Our starting design is an antibody Fv, modelled against an acyl-CoA-binding protein from Thiomicrorhabdus. Nothing here is measured experimentally: the structures and the effects on binding are all computational predictions.

The target sequence: MSTPEPQNLSEALELYNDLYALTSQTQGFPYAEECLLSALYRQATIGDCIGSRPSRKEYFERHKFDVWHELKGMPQEDAEVLFIQELMRVNQELTQTIETTAA

The starting design: VH: QVQLQESGPGLVKPSQTLSLTCTVSGGSISSSDYYWSWIRQPPGKGLEWIGVIYTNLIKFYSPSLKSRVSISWDTSKNQFSLKLSSVTPADTAVYYCARINDGLPYDGFDYWGQGTMVTVSS VL: QSALTQPPSVSGTPGQSVTISCAGANNDLEDYDFVSWYQQLPGTAPKLMIYKVSKRPSGIPDRFSGSKSGNTASLTISGLQAEDEADYYCASEDDSSRAVFGTGTKLTVL

Backbone model:
């Protein structure tokens, strides 16, 4: 079963939300993939990293922030393309894994 | 089982670029579950992290090496590579490639290659 | 650039327990639950012994245990055996969210 590739960021976000909801029924969304997708989305919608760096106690939010900071200088349209590409890769991996586990 | 094996020249002259390849078998380097790293150990000294590759576009490097290091992958050959430019004798070390467990950054290096000795000598 | 600080050496006798400490610079381990430990036997690659402070990978004996209090993580080896003689390293993140290894500890079994 192939999922249609999103044509823009809005469609990609809908797919991301669907995947996130689906993974809540199993092992949850993978940590590293969530950090990377979060960073790409913020770079595509906001641009370069802004705001206060989260505290070390909030290590997940801090890591998401730090990955976003590493994308400094990436144009919005490039970040959108990469968000869609990474999302499709993760979608393929997660739906295959979920189907195997449910069987 | 996943296995990692380093390969490349054992002797490099100062000012040249050190180039190593890690070949992964028993698993895919493009899997979203795992990430790939290089670590080195000078003779008789401790372990030093070099960097990690998430994708060809998202890589993190040790600050002390960032200006000279590049990590890349070739998914068609199931390999990832290290290039370290402008080497000096201080870069003499055993170089390891390793897998990061469970996709979390720095959660643990669960599989290591055997290591390859690289000597930088004039 | 900060390394995690470990004692250069520790020793013990067979059957005893030893503890190896790993202290963060600038409170790097305070409120942080990602610390791992590696055993390196002479002439071999490191082997993961503990991750996420206290979890053991499959195949690691339960006489290896990990803990953390404040800014210090600890590896405890109970029922010490001759084959435990090795170098031990902790690893975590520094304040820049980059991996860092400890300075290393040589364990001698007397």
């Amino acid at each position: 079963m192939s999922t249609p590739e999103p044509q823009n960021l809005s469609e990609a976000l809908e797919l991301y939300n669907d995947l996130y909801a689906l993974t809540s029924q199993t092992q949850g969304f993978p940590y590293a993939e969530e950090c990377l997708l979060s960073a790409l989305y913020r770079q595509a919608t906001i641009g370069d990293c802004i705001g206060s760096r989260p505290s070390r106690k909030e290590y997940f939010e801090r890591h998401k922030f730090d990955v976003w900071h590493e994308l400094k200088g990436m144009p919005q349209e490039d970040a959108e393309v990469l968000f869609i590409q990474e999302l499709m890769r993760v979608n393929q991996e997660l739906t295959q894994t979920i189907e195997t586990t449910a069987a | 089982q996943v296995q990692l094996q380093e390969s490349g020249p054992g002797l490099v002259k100062p000012s040249q670029t050190l180039s190593l390849t890690c070949t992964v078998s028993g698993g895919s380097i493009s899997s979203s579950d795992y990430y790939w790293s290089w670590i080195r150990q000078p003779p008789g000294k401790g372990l030093e992290w070099i960097g990690v590759i998430y994708t060809n576009l998202i890589k993190f490097y040790s600050p002390s090496l960032k200006s000279r290091v590049s990590i890349s992958w070739d998914t068609s050959k199931n390999q990832f590579s290290l290039k370290l430019s402008s080497v000096t004798p201080a870069d003499t070390a055993v170089y390891y490639c390793a897998r990061i467990n469970d996709g979390l950054p720095y959660d643990g290096f669960d599989y290591w290659g055997q290591g390859t000795m690289v000597t930088v000598s004039s | 650039q900060s390394a995690l600080t470990q004692p250069p050496s520790v020793s013990g006798t067979p059957g005893q327990s030893v503890t190896i400490s790993c202290a963060g610079a600038n409170n790097d381990l305070e409120d942080y639950d990602f610390v791992s430990w590696y055993q390196q036997l002479p002439g071999t690659a490191p082997k993961l012994m503990i991750y996420k402070v206290s979890k053991r990978p499959s195949g690691i004996p339960d006489r290896f245990s990990g803990s953390k209090s404040g800014n210090t993580a600890s590896l405890t080896i109970s029922g010490l055996q001759a084959e435990d003689e090795a170098d031990y390293y902790c690893a975590s993140e520094d304040d820049s969210s980059r991996a860092v290894f400890g300075t290393g500890t040589k364990l001698t079994v007397l």

Numbering runs sequentially along each chain. Antibody residues carry VH or VL, and unlabelled residues are the target's.

The Fv sits on a largely helical surface. From CDR-H2, VH L57, VH I58 and VH F60 cover a hydrophobic patch of L36, V67, L71 and L82. CDR-H1 reaches A32, E33 and R89, while CDR-H3 rests against Y31 and H63. VL faces Y59 and the basic residues R53, R56, K57 and R62.

Trial 1 makes two changes in VH: D to F at position 33 and L to G at position 104. The aspartate only grazes E33, and the leucine packs against Y31. Binding is predicted to improve greatly over the starting design. VH F33 now packs against Q27, P30, L94 and T97, while VH G104 hardly reaches Y31. Replacing an acid near a glutamate with a ring that covers nonpolar surface plausibly helps, though we cannot divide the credit. Both changes carry forward.

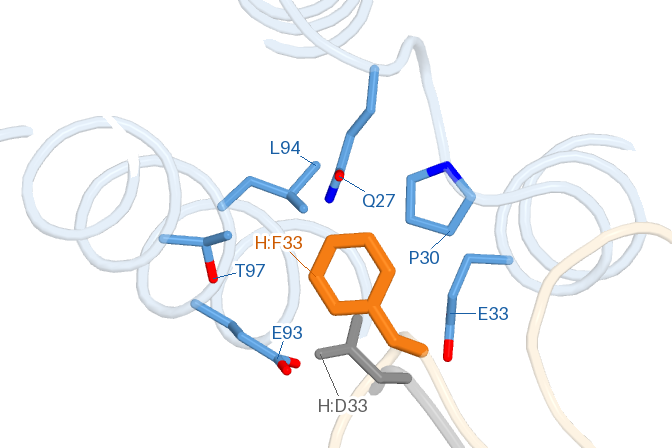
D to F at VH position 33 near P30, E33 and L94, with the old side chain gray, the new one orange and target residues blue. In every panel, a dashed line is a polar contact in that particular model; a bond that most other predictions lack is treated as absent in the text.

Trial 2 changes S to N at VL position 54, in CDR-L2, where the serine makes no lasting contact. Modelled with the target, this variant seems no different as a binder from the best design so far. The asparagine is also out of reach, which probably explains the indifference. We keep serine.

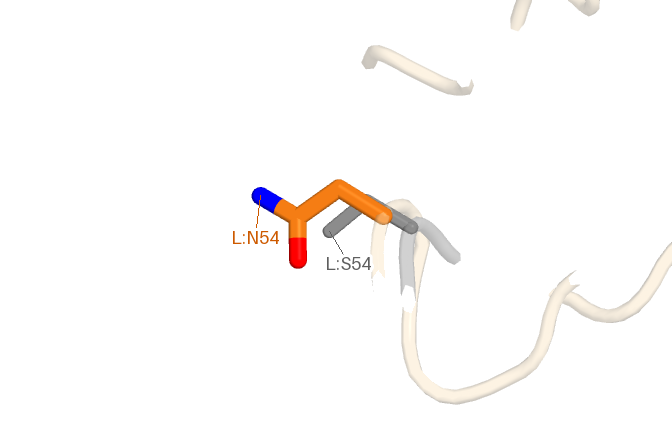
S to N at VL position 54, with no target residue close enough to draw.

Trial 3 changes T to G at VH position 55, in CDR-H2, where the threonine just brushes L36 and E86. The computed verdict is strongly stabilizing for binding. Glycine makes no lasting contact itself, but VH Y54 gains a hydrogen bond to E33, VH Y35 gains one to H63, and VH F33 packs against E33. Although VH S31 and VH S32 lose bonds to E93, removing the branched side chain may let the aromatics settle better. This becomes the best design so far.

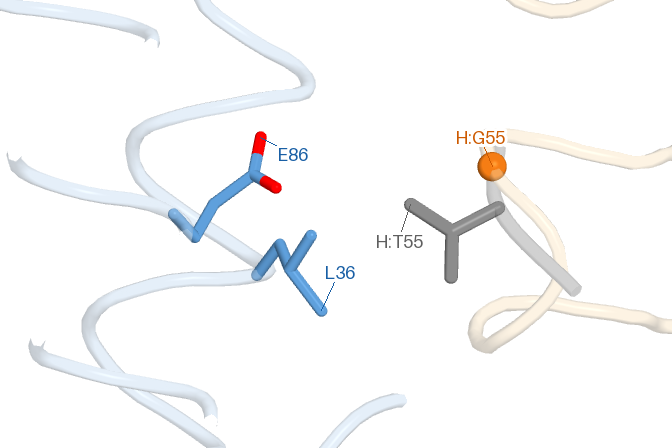
T to G at VH position 55, beside L36 and E86.

Trial 4 alters CDR-L3, with S to V at VL position 92 and D to N at VL position 95. The serine has no stable contact; the aspartate forms a salt bridge with R62, and its backbone bonds to R53 and R62. Binding drops sharply, according to the model. The valine stays clear of the target, and the asparagine merely packs against R62. Losing the charge is the likely cost, though the valine could disturb the loop. We keep neither.

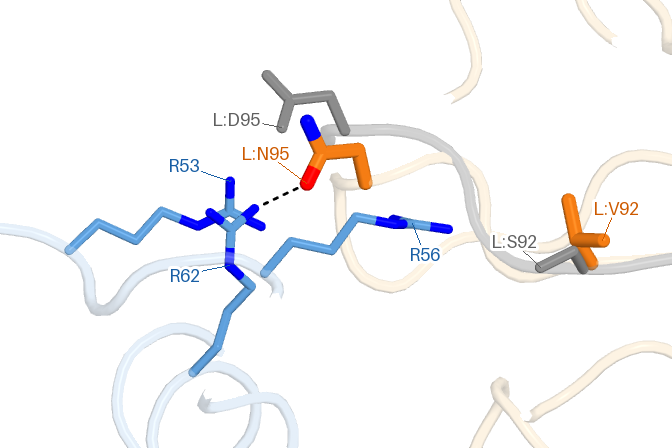
D to N at VL position 95 and S to V at VL position 92, with R53, R56 and R62.

Trial 5 changes Y to L at VH position 54. The tyrosine lies against A32, E33 and L36 and hydrogen-bonds to E33. This variant is predicted to perform worse than the best design so far. Leucine retains A32 and L36 but loses E33, suggesting that this spot rewards a polar group as well as nonpolar bulk. Tyrosine stays.

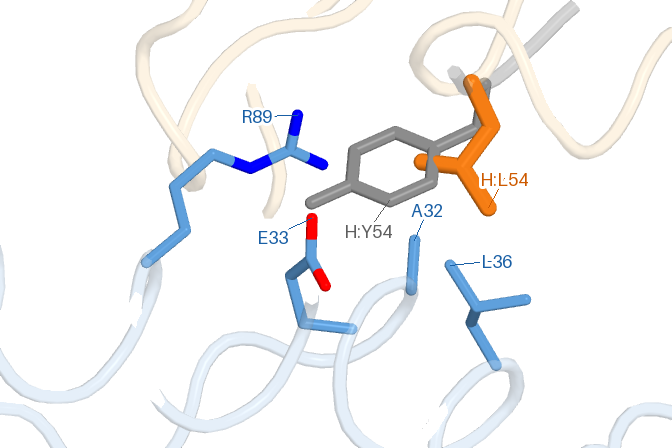
Y to L at VH position 54, among A32, E33, L36 and R89.

Trial 6 changes S to H at VH position 30 and Y to F at VH position 35. The serine's backbone bonds to R89; the tyrosine packs against A32 and H63 and hydrogen-bonds to H63. Predicted binding holds steady. Histidine keeps the backbone bond and adds packing on R89, while phenylalanine retains only A32. VL E93 picks up a hydrogen bond to H63, perhaps compensating for the missing hydroxyl. The pair is not adopted.

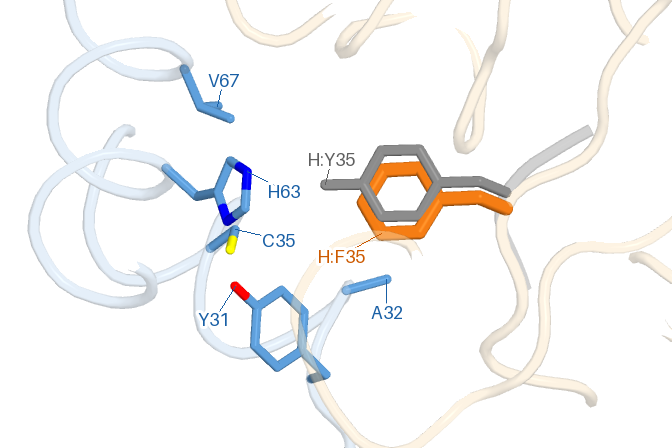
Y to F at VH position 35, near A32, H63 and V67.

Trial 7 changes N to S at VH position 56 and L to I at VH position 57. The asparagine has no persistent contact, and the leucine touches L36. In the modelled complex, this looks like a weaker binder. Serine grazes E86 and isoleucine reaches L36, L40 and L82, but VH F33 loses E33 and E93, and VH Y35 loses its bond to H63. Local gains may be outweighed by losses elsewhere, and we drop both changes.

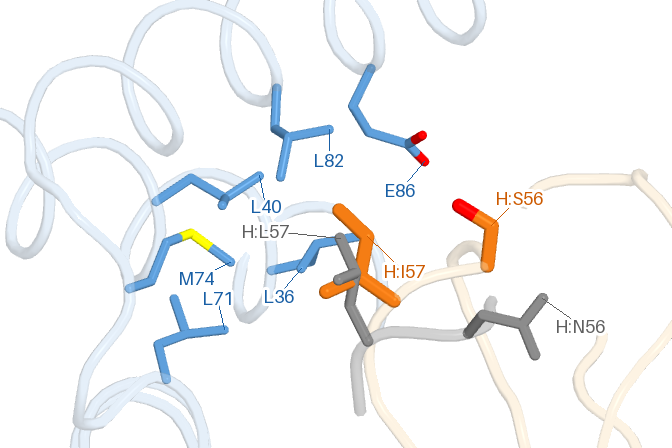
L to I at VH position 57 and N to S at VH position 56, near L36, L40, L82 and E86.

Trial 8 changes F to L at VH position 60, whose ring spans H63, D66, V67 and E70. The prediction classes this as destabilizing for binding. Leucine reaches only E70, so the broad ring seems necessary to cover this stretch of helix. Phenylalanine stays.

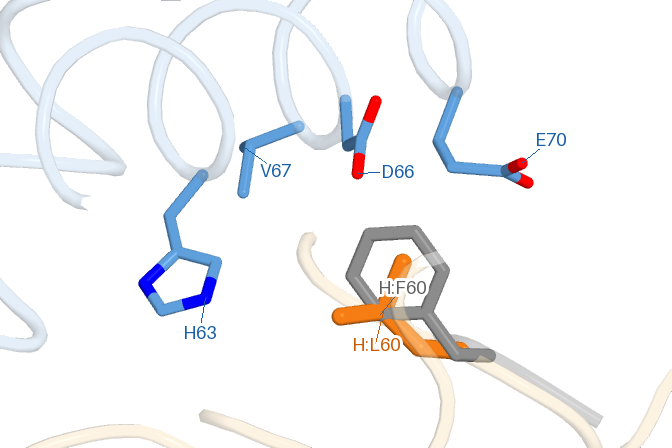
F to L at VH position 60, facing H63, D66, V67 and E70.

Trial 9 changes I to M at VH position 58 and S to R at VL position 97. The isoleucine packs against L36 and V67, and the serine hydrogen-bonds to D66. Modelled binding falls steeply. Methionine keeps both partners and adds A32. Arginine, rather than pairing with D66, bonds to H63, which loses its bond to VH Y35. It may be too long for this spot, but the trial cannot separate the two changes. Neither is kept.

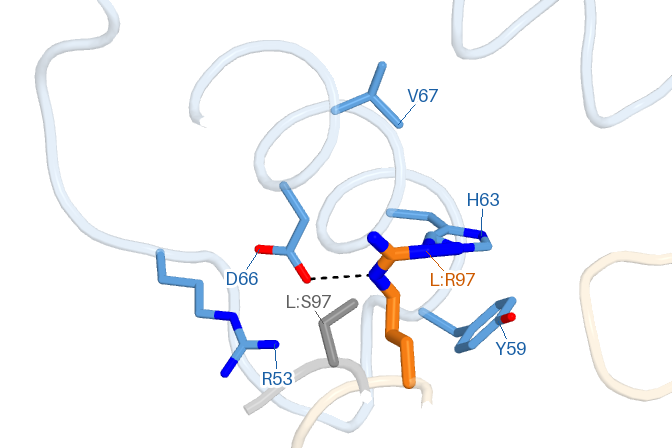
S to R at VL position 97, near R53, H63 and D66.

Trial 10 changes K to R at VH position 59 and D to L at VL position 28. The lysine only brushes E70, and the aspartate R56. The variant is expected to perform worse against the target. Arginine makes no lasting contact, leucine still just grazes R56, and VH Y35 and VH Y54 lose their hydrogen bonds. Removing an acid near a basic loop could hurt, but the contacts leave the cause unclear. We discard both.

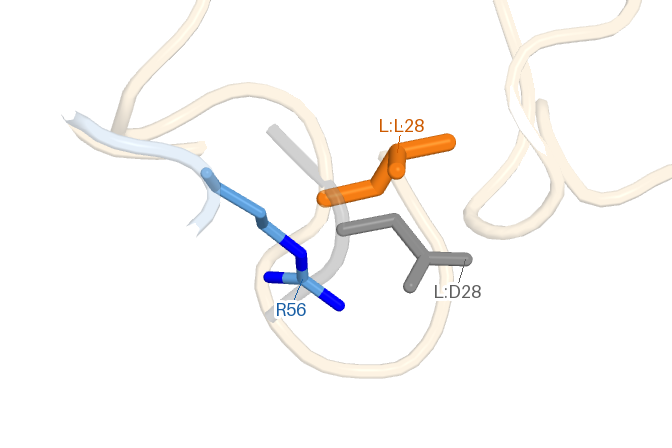
D to L at VL position 28, beside R56.

Trial 11 changes S to W at VH position 30 and F to N at VH position 60, positions that hold R89 and the helix from H63 to E70, respectively. Predicted binding deteriorates greatly. Tryptophan preserves the backbone bond, but asparagine loses hold of the helix and the Fv shifts on the target. Given the leucine result, the missing ring is the likelier culprit, though tryptophan may contribute. Both are set aside.

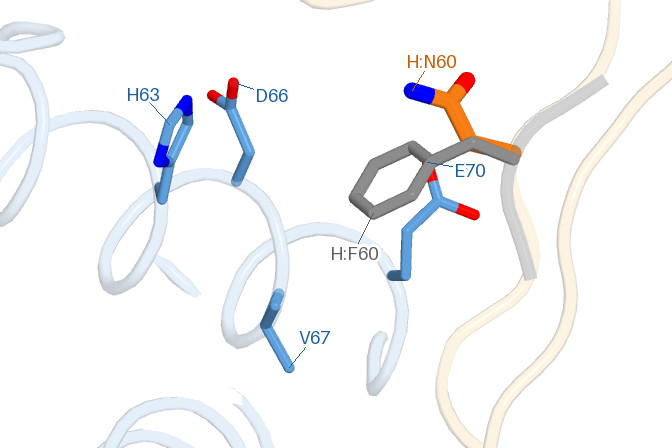
F to N at VH position 60, opposite H63, D66, V67 and E70.

Trial 12 changes L to I at VH position 57, now with G to S at VH position 104. The leucine contacts L36, and the glycine scarcely touches Y31. As modelled, this binder appears equivalent to the best design so far. Isoleucine adds L82, serine makes no steady contact, and VH P105 loses Y31. Isoleucine can apparently be tolerated, which hints that the serine at VH position 56 mattered in trial 7. Neither change carries forward.

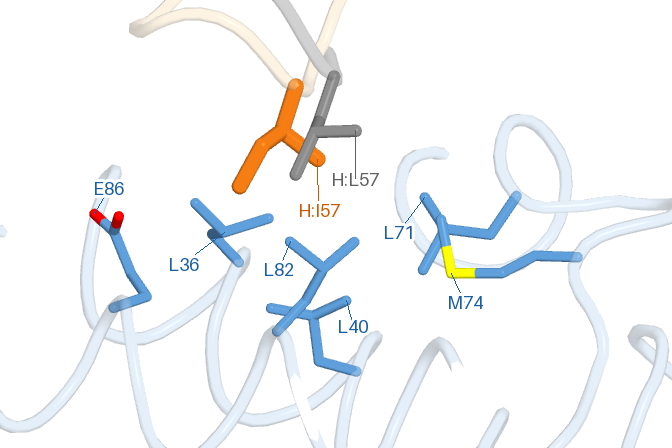
L to I at VH position 57, near L36, L40, L71 and L82.

Trial 13 makes two changes in VL: D to N at position 33 and D to L at position 95. The first aspartate skims Y59, and the second holds R53 and R62. The computed effect on binding is strongly destabilizing. Asparagine loses touch with the target, and leucine packs against R56, giving up the salt bridge and backbone bonds. Stripping two acids from beside a basic surface is probably costly, whichever matters more. Both aspartates stay.

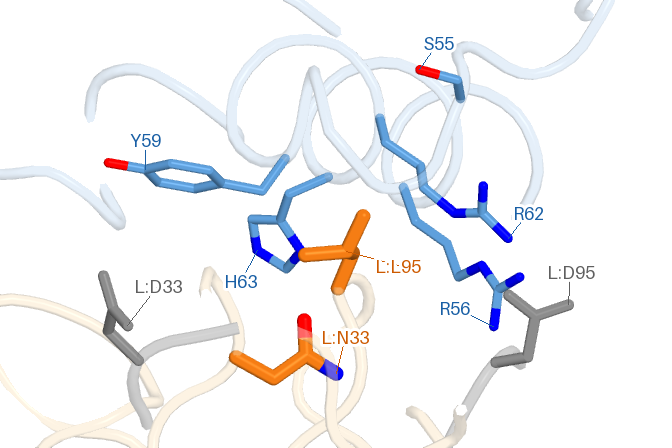
D to L at VL position 95 and D to N at VL position 33, near R56, Y59 and R62, with the old binder overlaid on the new pose.

Trial 14 changes only I to M at VH position 58, the residue against L36 and V67. Binding declines in the model. Methionine touches the same partners, while VH F33 loses E33 and E93; a rigid, branched side chain may seat the Fv better. The decline is smaller than in trial 9, suggesting that the arginine added a penalty there. Isoleucine stays.

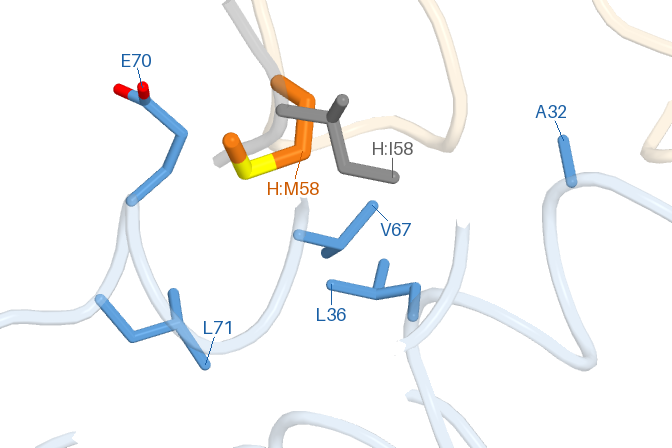
I to M at VH position 58, near L36, V67 and L71.

Trial 15 changes F to V at VH position 33 and D to E at VL position 95. The ring packs against P30, E33, E93 and L94, and the aspartate pairs with R62. This variant is predicted to perform far worse than the best design so far. Valine reaches only P30. Glutamate keeps the backbone bonds but not the salt bridge, so charge alone seems insufficient. Either loss could explain the result, and we keep neither change.

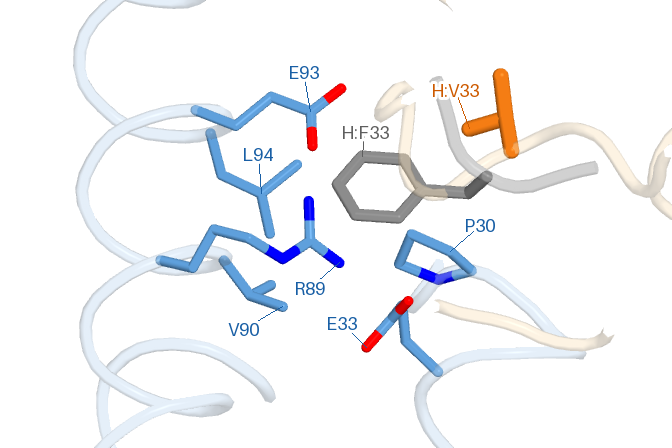
F to V at VH position 33, near P30, E33, E93 and L94.

The overall best is the design from trial 3, with three VH changes: D to F at position 33, T to G at position 55 and L to G at position 104. It is predicted to bind far better than the start, with moderate confidence in the modelled interface.

Its sequence: VH: QVQLQESGPGLVKPSQTLSLTCTVSGGSISSSFYYWSWIRQPPGKGLEWIGVIYGNLIKFYSPSLKSRVSISWDTSKNQFSLKLSSVTPADTAVYYCARINDGGPYDGFDYWGQGTMVTVSS VL: QSALTQPPSVSGTPGQSVTISCAGANNDLEDYDFVSWYQQLPGTAPKLMIYKVSKRPSGIPDRFSGSKSGNTASLTISGLQAEDEADYYCASEDDSSRAVFGTGTKLTVL

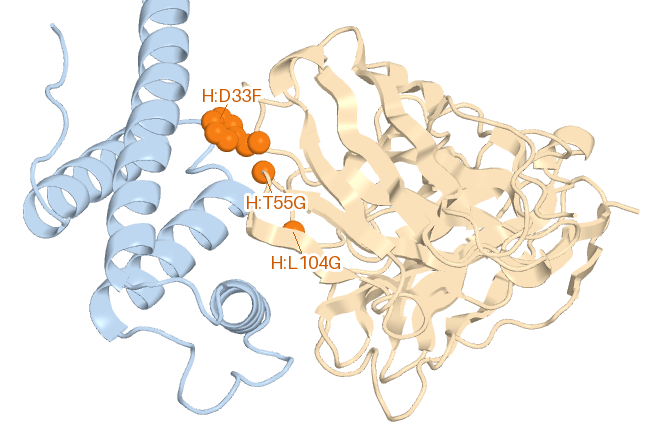
The final complex, with the target pale blue, the binder pale orange and the changed side chains as orange spheres.

So what does this target want? The predictions favor aromatics in VH: phenylalanine at 33 against P30 and L94, tyrosine at 54 bonding to E33, and phenylalanine at 60 along the helix from H63 to E70. They prefer glycine to threonine at VH 55 and isoleucine to methionine at VH 58, with a branched aliphatic residue at VH 57 over L36. In VL, they favor aspartate at 95 for R62 and a small serine at 97 for D66, although that evidence comes from paired changes.

They argue against shrinking those rings, removing acids that face the basic loop, or lengthening side chains that already fit. An extra contact alone is a poor guide, because what the neighbouring residues lose can matter just as much.